# Mutating a helical minibinder against a Loigolactobacillus protein

The starting design was a 66-residue, three-helix minibinder against a pyridoxamine 5'-phosphate oxidase N-terminal domain-containing protein from Loigolactobacillus.

Target sequence: MSAKDKFDQIMQEATQVSIATLTVDGKAPDVRIVLFVYLPTTHQLLFMTGTNAPKVAQIAAHSAAAFTTQAVGNQNFARAKQAKVQKVTPTEAMKKAYSDKFPATAAYAAHSDFFTVDFDSVAVTADNQTETITF

Starting binder: QEEEEAEERVRELYERIMELMEEGDPENDEEILELLQQILEILRDHPELEHIYMEDVIELLIVMIN

This is the structural model for those sequences.
Amino acid sequence: MSAKDKFDQIMQEATQVSIATLTVDGKAPDVRIVLFVYLPTTHQLLFMTGTNAPKVAQIAAHSAAAFTTQAVGNQNFARAKQAKVQKVTPTEAMKKAYSDKFPATAAYAAHSDFFTVDFDSVAVTADNQTETITF
Amino acid sequence: QEEEEAEERVRELYERIMELMEEGDPENDEEILELLQQILEILRDHPELEHIYMEDVIELLIVMIN
């Protein structure tokens, strides 16, 4: 199984990612768990959050981010040390991908802002080994 | 009987949450969170209901709070 195949499997199985952003003044990290869906054609995470969440202002001020997924299976996870997070107007495909994965949250989309997370590389830990993928 | 009454109460709370979400008004978020907390208290007292509701409640809390 290639590192890319392991990455795709992790991103399909995981539902939660810890994403780090900068405080609005840019002086400190802040981190929290969000629910995400992986968009394989563009190599992005997609998540939504309530419009009043502190991360909304943080991301508007600074796009720099990092993330690590929850562990799945036998302690497999993916980690990006450098990522970029941006607010987006979600396409219908994005909304469907998110609601298909998290149907209980679908009605809350009207209260939410949507964000994509872009990353040039990711470290994949699986089978007690870590490999880096670049995109 | 107690389990059936607890499950019916959870369903009522969840239906109210869905109604508030469908309104699309962020001012409803405080009431939604209070209702989710009430569901969690019922699930704590009736762990046999967790398989039905806990994942959905946690996912909503993550989206709304984090």

Helix 3 supplied most of the interface. Binder E59 and I62 lay against target L35, with I62 also reaching I33 and V34. Binder V63 sat among target L35, M48, T105 and Y108, sharing a backbone hydrogen bond with G50, while binder D56, L60 and M64 met target A104, T105 and Y108, respectively.

From the other helices, M21 rested on target A107 and Y108, and D29 hydrogen-bonded to target Y108 and H111. The binder's terminal N66 reached target R32, I33 and K55.

All structures, and every gain or loss in binding, were computed rather than measured. Each candidate was made from the template, meaning the best design so far.

## E22->Y, D29->A, E59->Q, I62->V

Predicted affinity for the E22->Y, D29->A, E59->Q, I62->V candidate went down sharply. No reliable binding arrangement emerged, leaving only the old contacts to interpret. Alanine could not reproduce the side-chain hydrogen bonds to target Y108 and H111, and valine offered less surface to the target strand at I33 to L35. Either may have mattered.

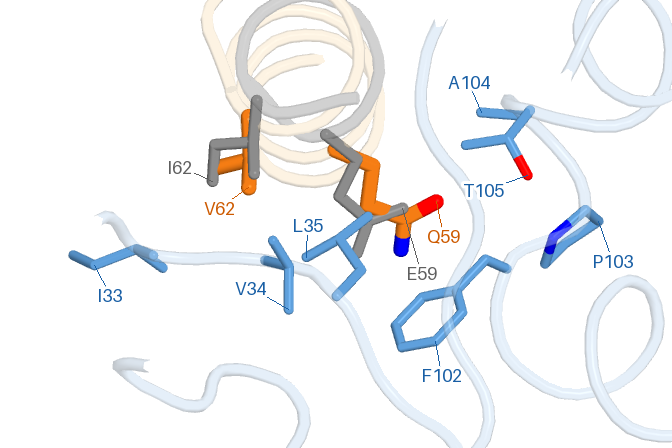
I62->V and E59->Q near target I33, V34 and L35, with old side chains gray, new ones orange and target residues blue. Here and below, any dashes link polar atoms that lie close in one sampled model; a bond that most other predictions lack is treated as absent in the text.

## D29->K, E59->Y

With D29->K and E59->Y, the modelled grip on the target loosened greatly, and the binder's placement became uncertain. Lysine reversed the charge of a residue that had hydrogen-bonded to target Y108 and H111, while tyrosine brought a bulky ring to the position beside target L35. Their effects could not be separated.

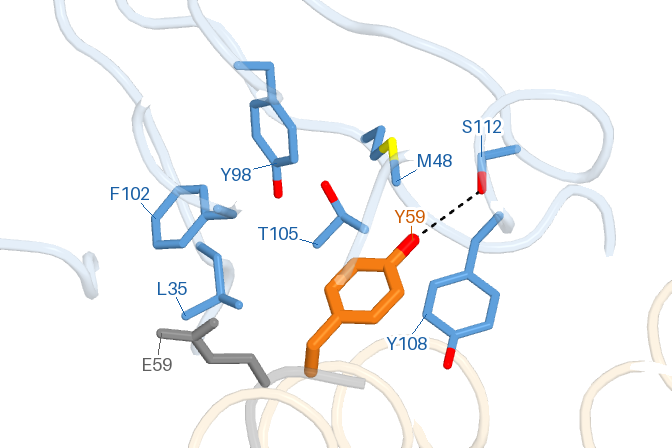
E59->Y with target L35, Y98 and F102.

## M21->H, V63->T

The M21->H, V63->T candidate's computed affinity decreased steeply, and no dependable complex was found. Both mutations made nonpolar contact residues more polar. Threonine is about the size of valine, but its hydroxyl may have been costly to bury beside target L35 and M48. Histidine may likewise have been a poor match for target A107 and Y108.

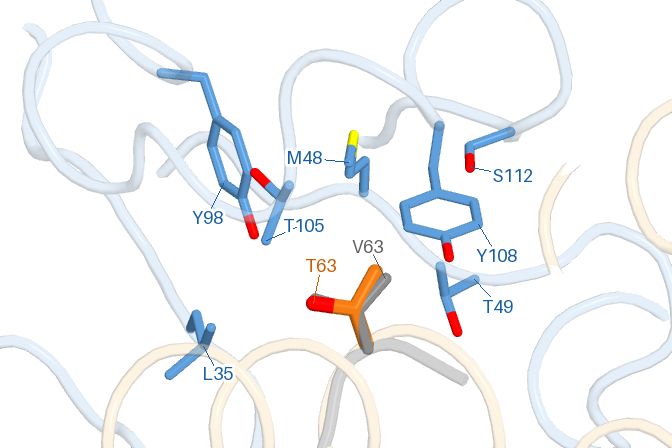
V63->T among target L35, M48, T105 and Y108.

## D29->E, H51->P, M64->A

Together, D29->E, H51->P and M64->A weakened predicted binding. Glutamate kept the charge but lost the hydrogen bonds to target Y108 and H111, and alanine gave up methionine's contact with Y108. Binder position 51 had no lasting target contact either way, though proline could have strained helix 3. Despite new contacts elsewhere, binder V63 also lost target M48 and G50.

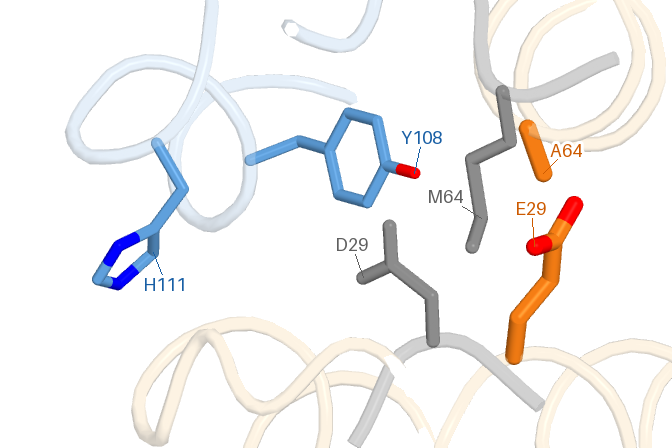
D29->E and M64->A beside target Y108 and H111.

## E22->A, M64->R

Predicted affinity went down with E22->A and M64->R. Arginine still lay against target Y108, but binder D29 lost its hold on that ring, possibly disturbed by the new charge. The backbone hydrogen bond to target H111 passed from binder M21 to A22. The starting design remained the template.

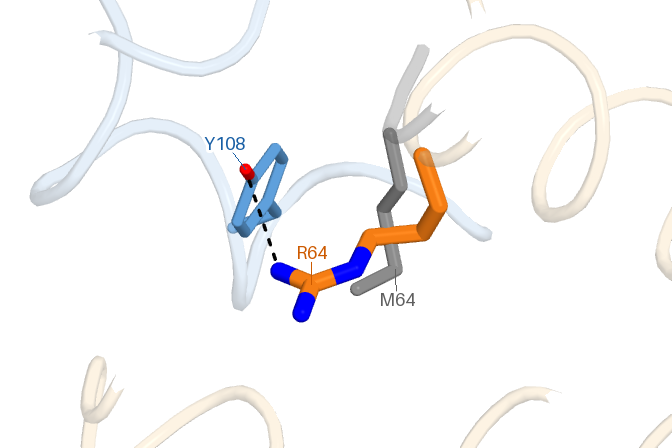
M64->R next to target Y108.

## L20->F, E22->W, L60->V, V63->A

The computed grip of the L20->F, E22->W, L60->V, V63->A candidate loosened severely, leaving no trustworthy placement. Large rings went into positions that had made little or no target contact, while the side chains facing target L35, M48, T105 and Y108 shrank. Underfilling that central patch was a plausible cause.

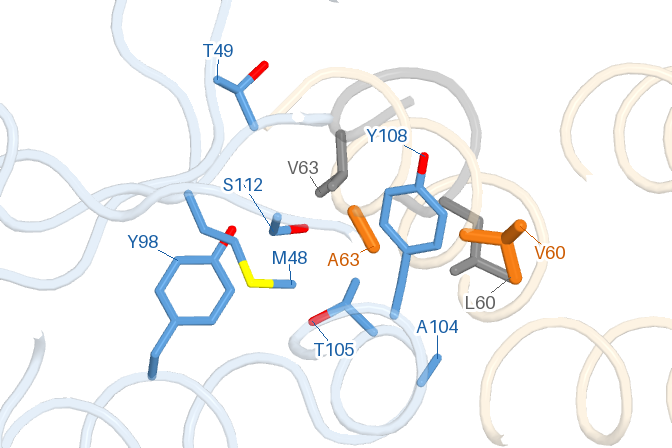
V63->A and L60->V near target M48, T105 and Y108, with the candidate laid onto the template's pose.

## M21->I, V63->F

The M21->I, V63->F candidate's predicted affinity increased. Isoleucine kept the nonpolar contact with target A107 and Y108, without methionine's backbone bond to H111. Phenylalanine settled against target M48, T49 and Y108, giving up valine's contacts with L35, T105 and G50. Binder L60 spread onto target A104 and Y108, although binder D29 let go of Y108.

The larger ring probably filled this hydrophobic patch more fully, but neither mutation was tested alone. Both entered the template.

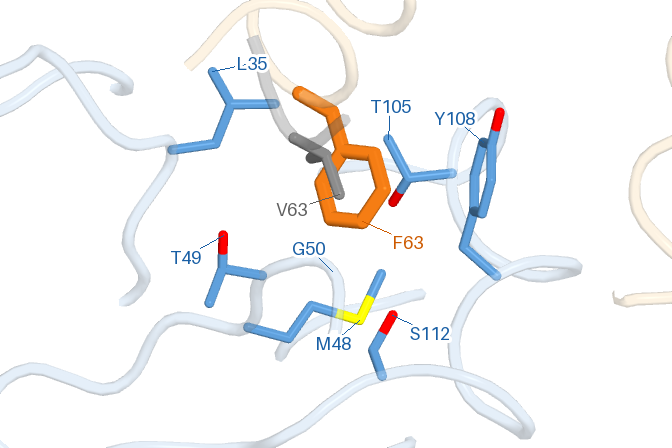
V63->F among target M48, T49, G50 and Y108.

## I21->E, E22->L, N66->K

I21->E, E22->L and N66->K weakened modelled binding. Glutamate lost target A107 and put a charge against Y108, while leucine lacked the backbone bond that the template's E22 made to target H111. Lysine traded target R32 and I33 for A53, perhaps repelled by R32. New contacts from binder I65 and F63 did not compensate.

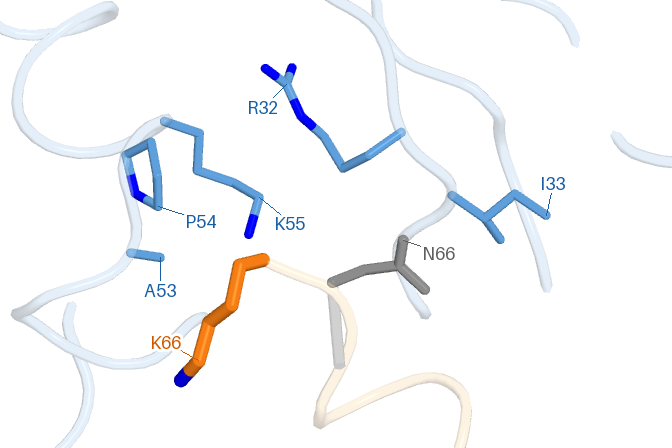
N66->K near target R32, A53 and K55.

## M18->I, E55->R, E59->D

Predicted affinity went up with M18->I, E55->R and E59->D. Where binder E55 had made no lasting contact, arginine donated a hydrogen bond to the backbone of target K101, the most visible explanation for the gain. The shorter aspartate still met target L35 and F102, and isoleucine only grazed target A107. All three mutations were carried forward.

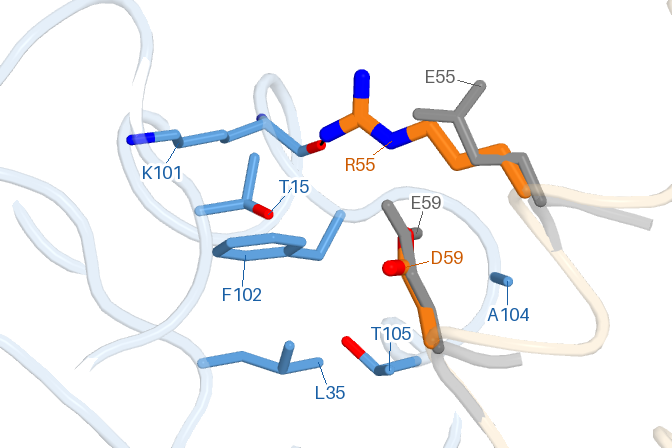
E59->D and E55->R with target L35, K101 and F102.

## R55->Q, D56->T, D59->M, N66->Y

The expected grip loosened drastically with R55->Q, D56->T, D59->M and N66->Y, and the binder could not be placed reliably. The replaced residues had engaged target K101, A104, L35 and F102 at one end of the interface and R32, I33 and K55 at the other. Disturbing both ends may have been too much.

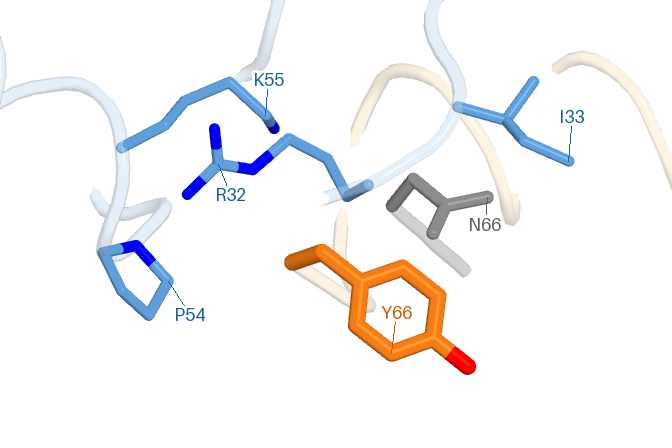
N66->Y beside target R32, I33, P54 and K55.

## I21->W, F63->H

Computed affinity decreased greatly for the I21->W, F63->H candidate, which had no convincing bound structure. Histidine kept a ring at the position facing target M48 and Y108, but a smaller, more polar one. Tryptophan may also have been too bulky for the spot beside target A107.

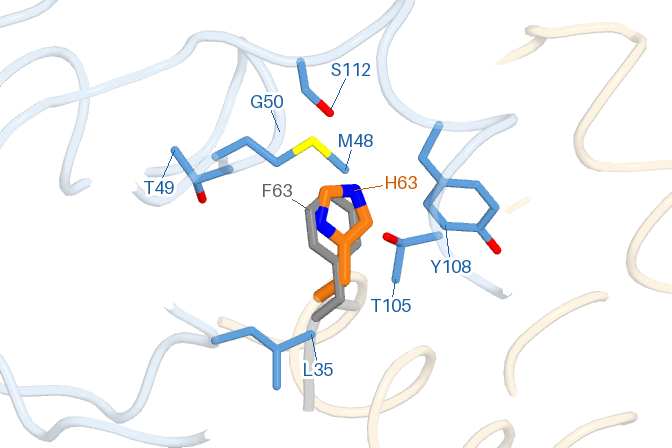
F63->H among target M48, T49 and Y108.

## I21->L, D59->W, F63->I, M64->R

I21->L, D59->W, F63->I and M64->R greatly weakened predicted binding, and the complex was left unresolved. The central ring was gone, tryptophan added bulk where aspartate had met target L35 and F102, and arginine charged a position that had faced target Y108. No single cause could be identified.

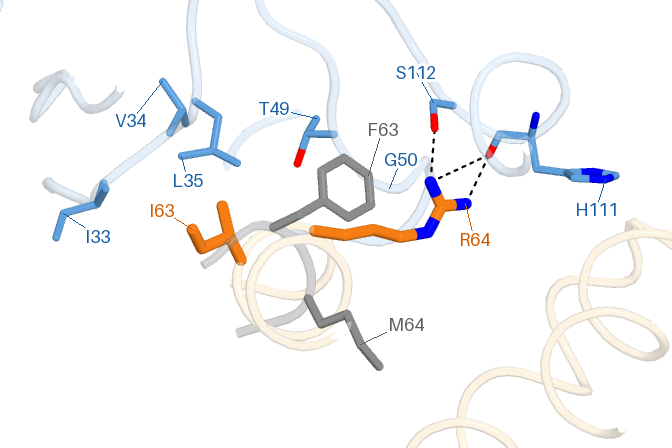
F63->I and M64->R with target L35, T49, G50 and H111.

## P26->T, L60->K, I62->Y, F63->M

Predicted affinity fell far below the template's with P26->T, L60->K, I62->Y and F63->M, and no clear binding mode remained. Binder P26 had made no stable target contact, so the helix 3 mutations were likelier causes. They put a charge at the position covering target A104, T105 and Y108 and reshaped the surface facing L35 and M48.

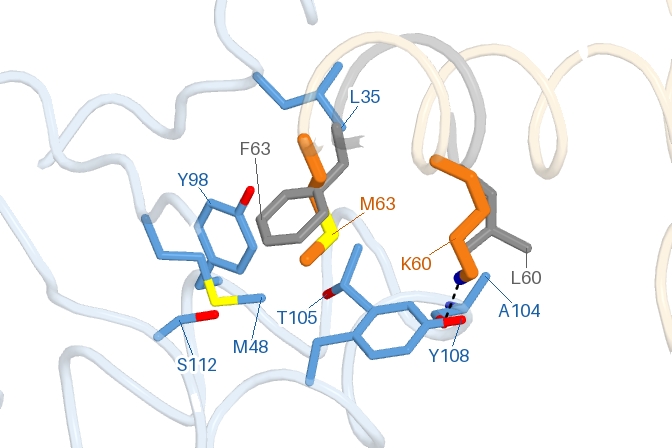
F63->M and L60->K near target M48, A104, T105 and Y108.

## I21->L, R55->Q, F63->L

The modelled grip of the I21->L, R55->Q, F63->L candidate loosened. Binder L21 preserved the contacts with target A107 and Y108, but glutamine lost the bond to target K101. Binder L63 touched target M48, T105 and Y108 without reaching T49, and binder L60 and M64 came away from Y108. Leucine seemed to fit while supporting its neighbors less well.

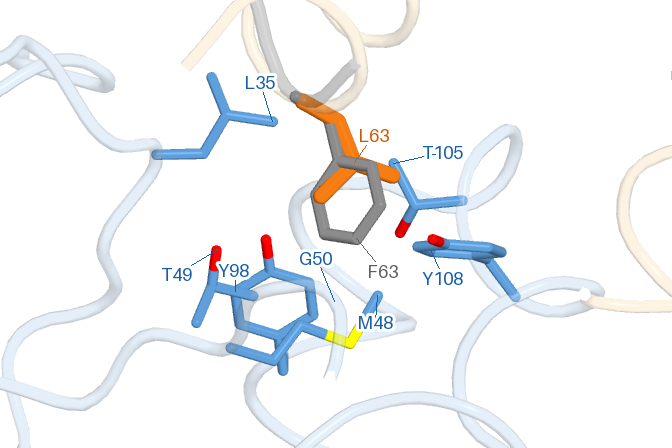
F63->L among target M48, T49, T105 and Y108.

## I18->T, I21->R, I32->K, N66->A

With I18->T, I21->R, I32->K and N66->A, computed affinity decreased sharply and the binder's position was poorly defined. Isoleucines on or near target A107 and Y108 became polar or charged, which could have harmed both the interface and the binder's own packing. Alanine also removed most of the side chain beside target R32 and I33.

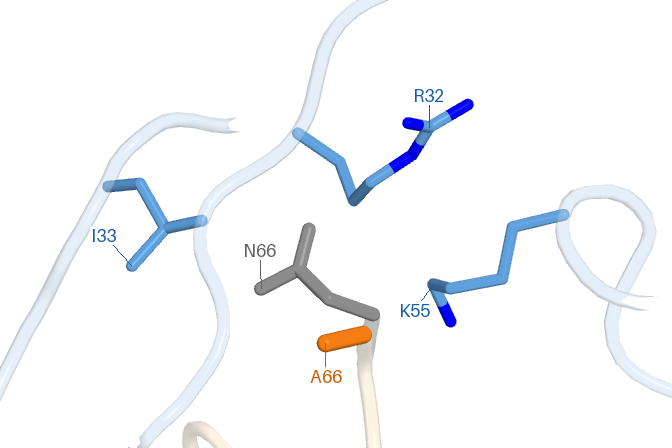
N66->A near target R32, I33 and K55.

## I21->L, D59->F, F63->L

I21->L, D59->F and F63->L were predicted to weaken binding. Binder L21 again kept its contacts, and F59 reached target T15 as well as L35 and F102. However, binder R55 lost its bond to target K101, L63 missed target T49, and L60 left target Y108. These losses echoed the earlier F63->L candidate and apparently outweighed the added surface.

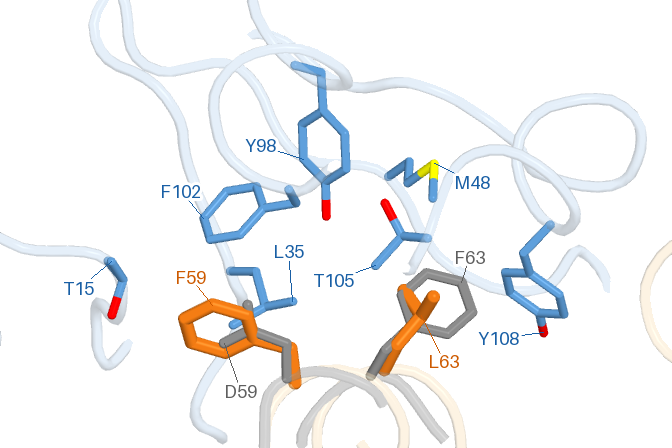
F63->L and D59->F with target T15, L35, M48, F102 and Y108.

## G24->S, D59->Q, L60->I, F63->E

Predicted affinity went down steeply with G24->S, D59->Q, L60->I and F63->E. Serine and glutamine kept their predecessors' contacts, but isoleucine retained only target A104. Glutamate hydrogen-bonded to target Y98, probably too little reward for burying a charge among L35, T105 and Y108. The binder shifted, and its N66 lost target R32 and I33.

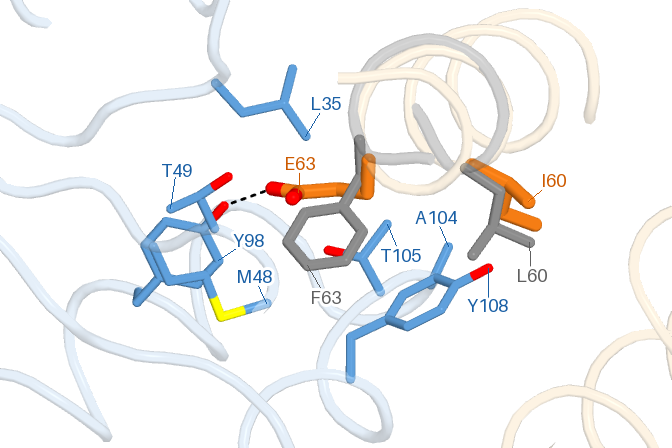
F63->E and L60->I near target Y98, A104, T105 and Y108.

## Y14->E, M54->L, I65->Q, N66->D

The predicted grip tightened with Y14->E, M54->L, I65->Q and N66->D. Binder Q65 took over the backbone hydrogen bond to target K55, and D66 moved onto target P54. An acidic tail may have suited the nearby positive charges of target R32 and K55, though no salt bridge was seen. Binder I62 gained target I33, while D59 lost target F102.

Binder positions 14 and 54 had no lasting target contact, so the interface did not explain any part they played. All four mutations were kept.

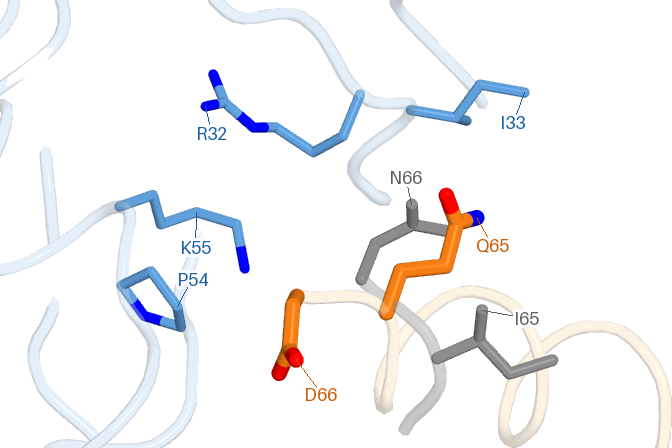
N66->D and I65->Q beside target R32, P54 and K55.

## The final design and what the target favored

This last candidate was the best overall, with a confidently modelled interface and far better predicted binding than the start. It carried Y14->E, M18->I, M21->I, M54->L, E55->R, E59->D, V63->F, I65->Q and N66->D.

Final binder: QEEEEAEERVRELEERIIELIEEGDPENDEEILELLQQILEILRDHPELEHIYLRDVIDLLIFMQD

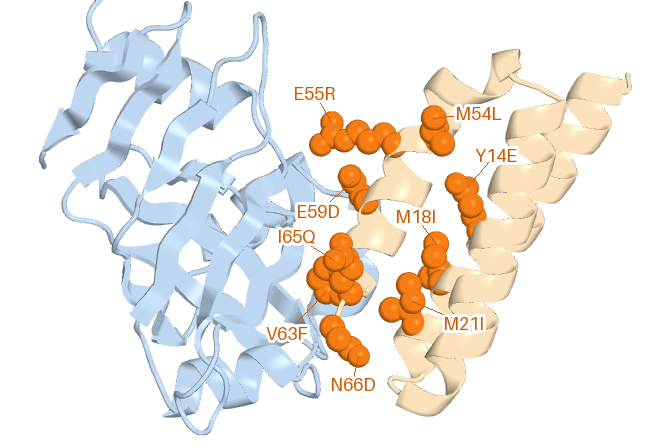
The whole final complex, with the target pale blue, the binder pale orange and side chains that differ from the start as orange spheres.

Because mutations always came in groups, the preferences at single positions remained inferences. The predictions favored a hydrophobic center on the binder: phenylalanine at 63 against target M48, T49, T105 and Y108, leucine at 60 across target A104, T105 and Y108, isoleucine at 62 on target Q16, I33 and L35, and isoleucine at 21 on target A107 and Y108.

Around that center, they favored arginine at 55 to reach the target K101 backbone, a compact aspartate at 59 beside target L35, and a polar, acid-ended tail at target P54 and K55. They argued against polar or charged residues at binder positions 21, 60 and 63, shrinking position 63, placing large rings at 59, and replacing binder D29 or M64.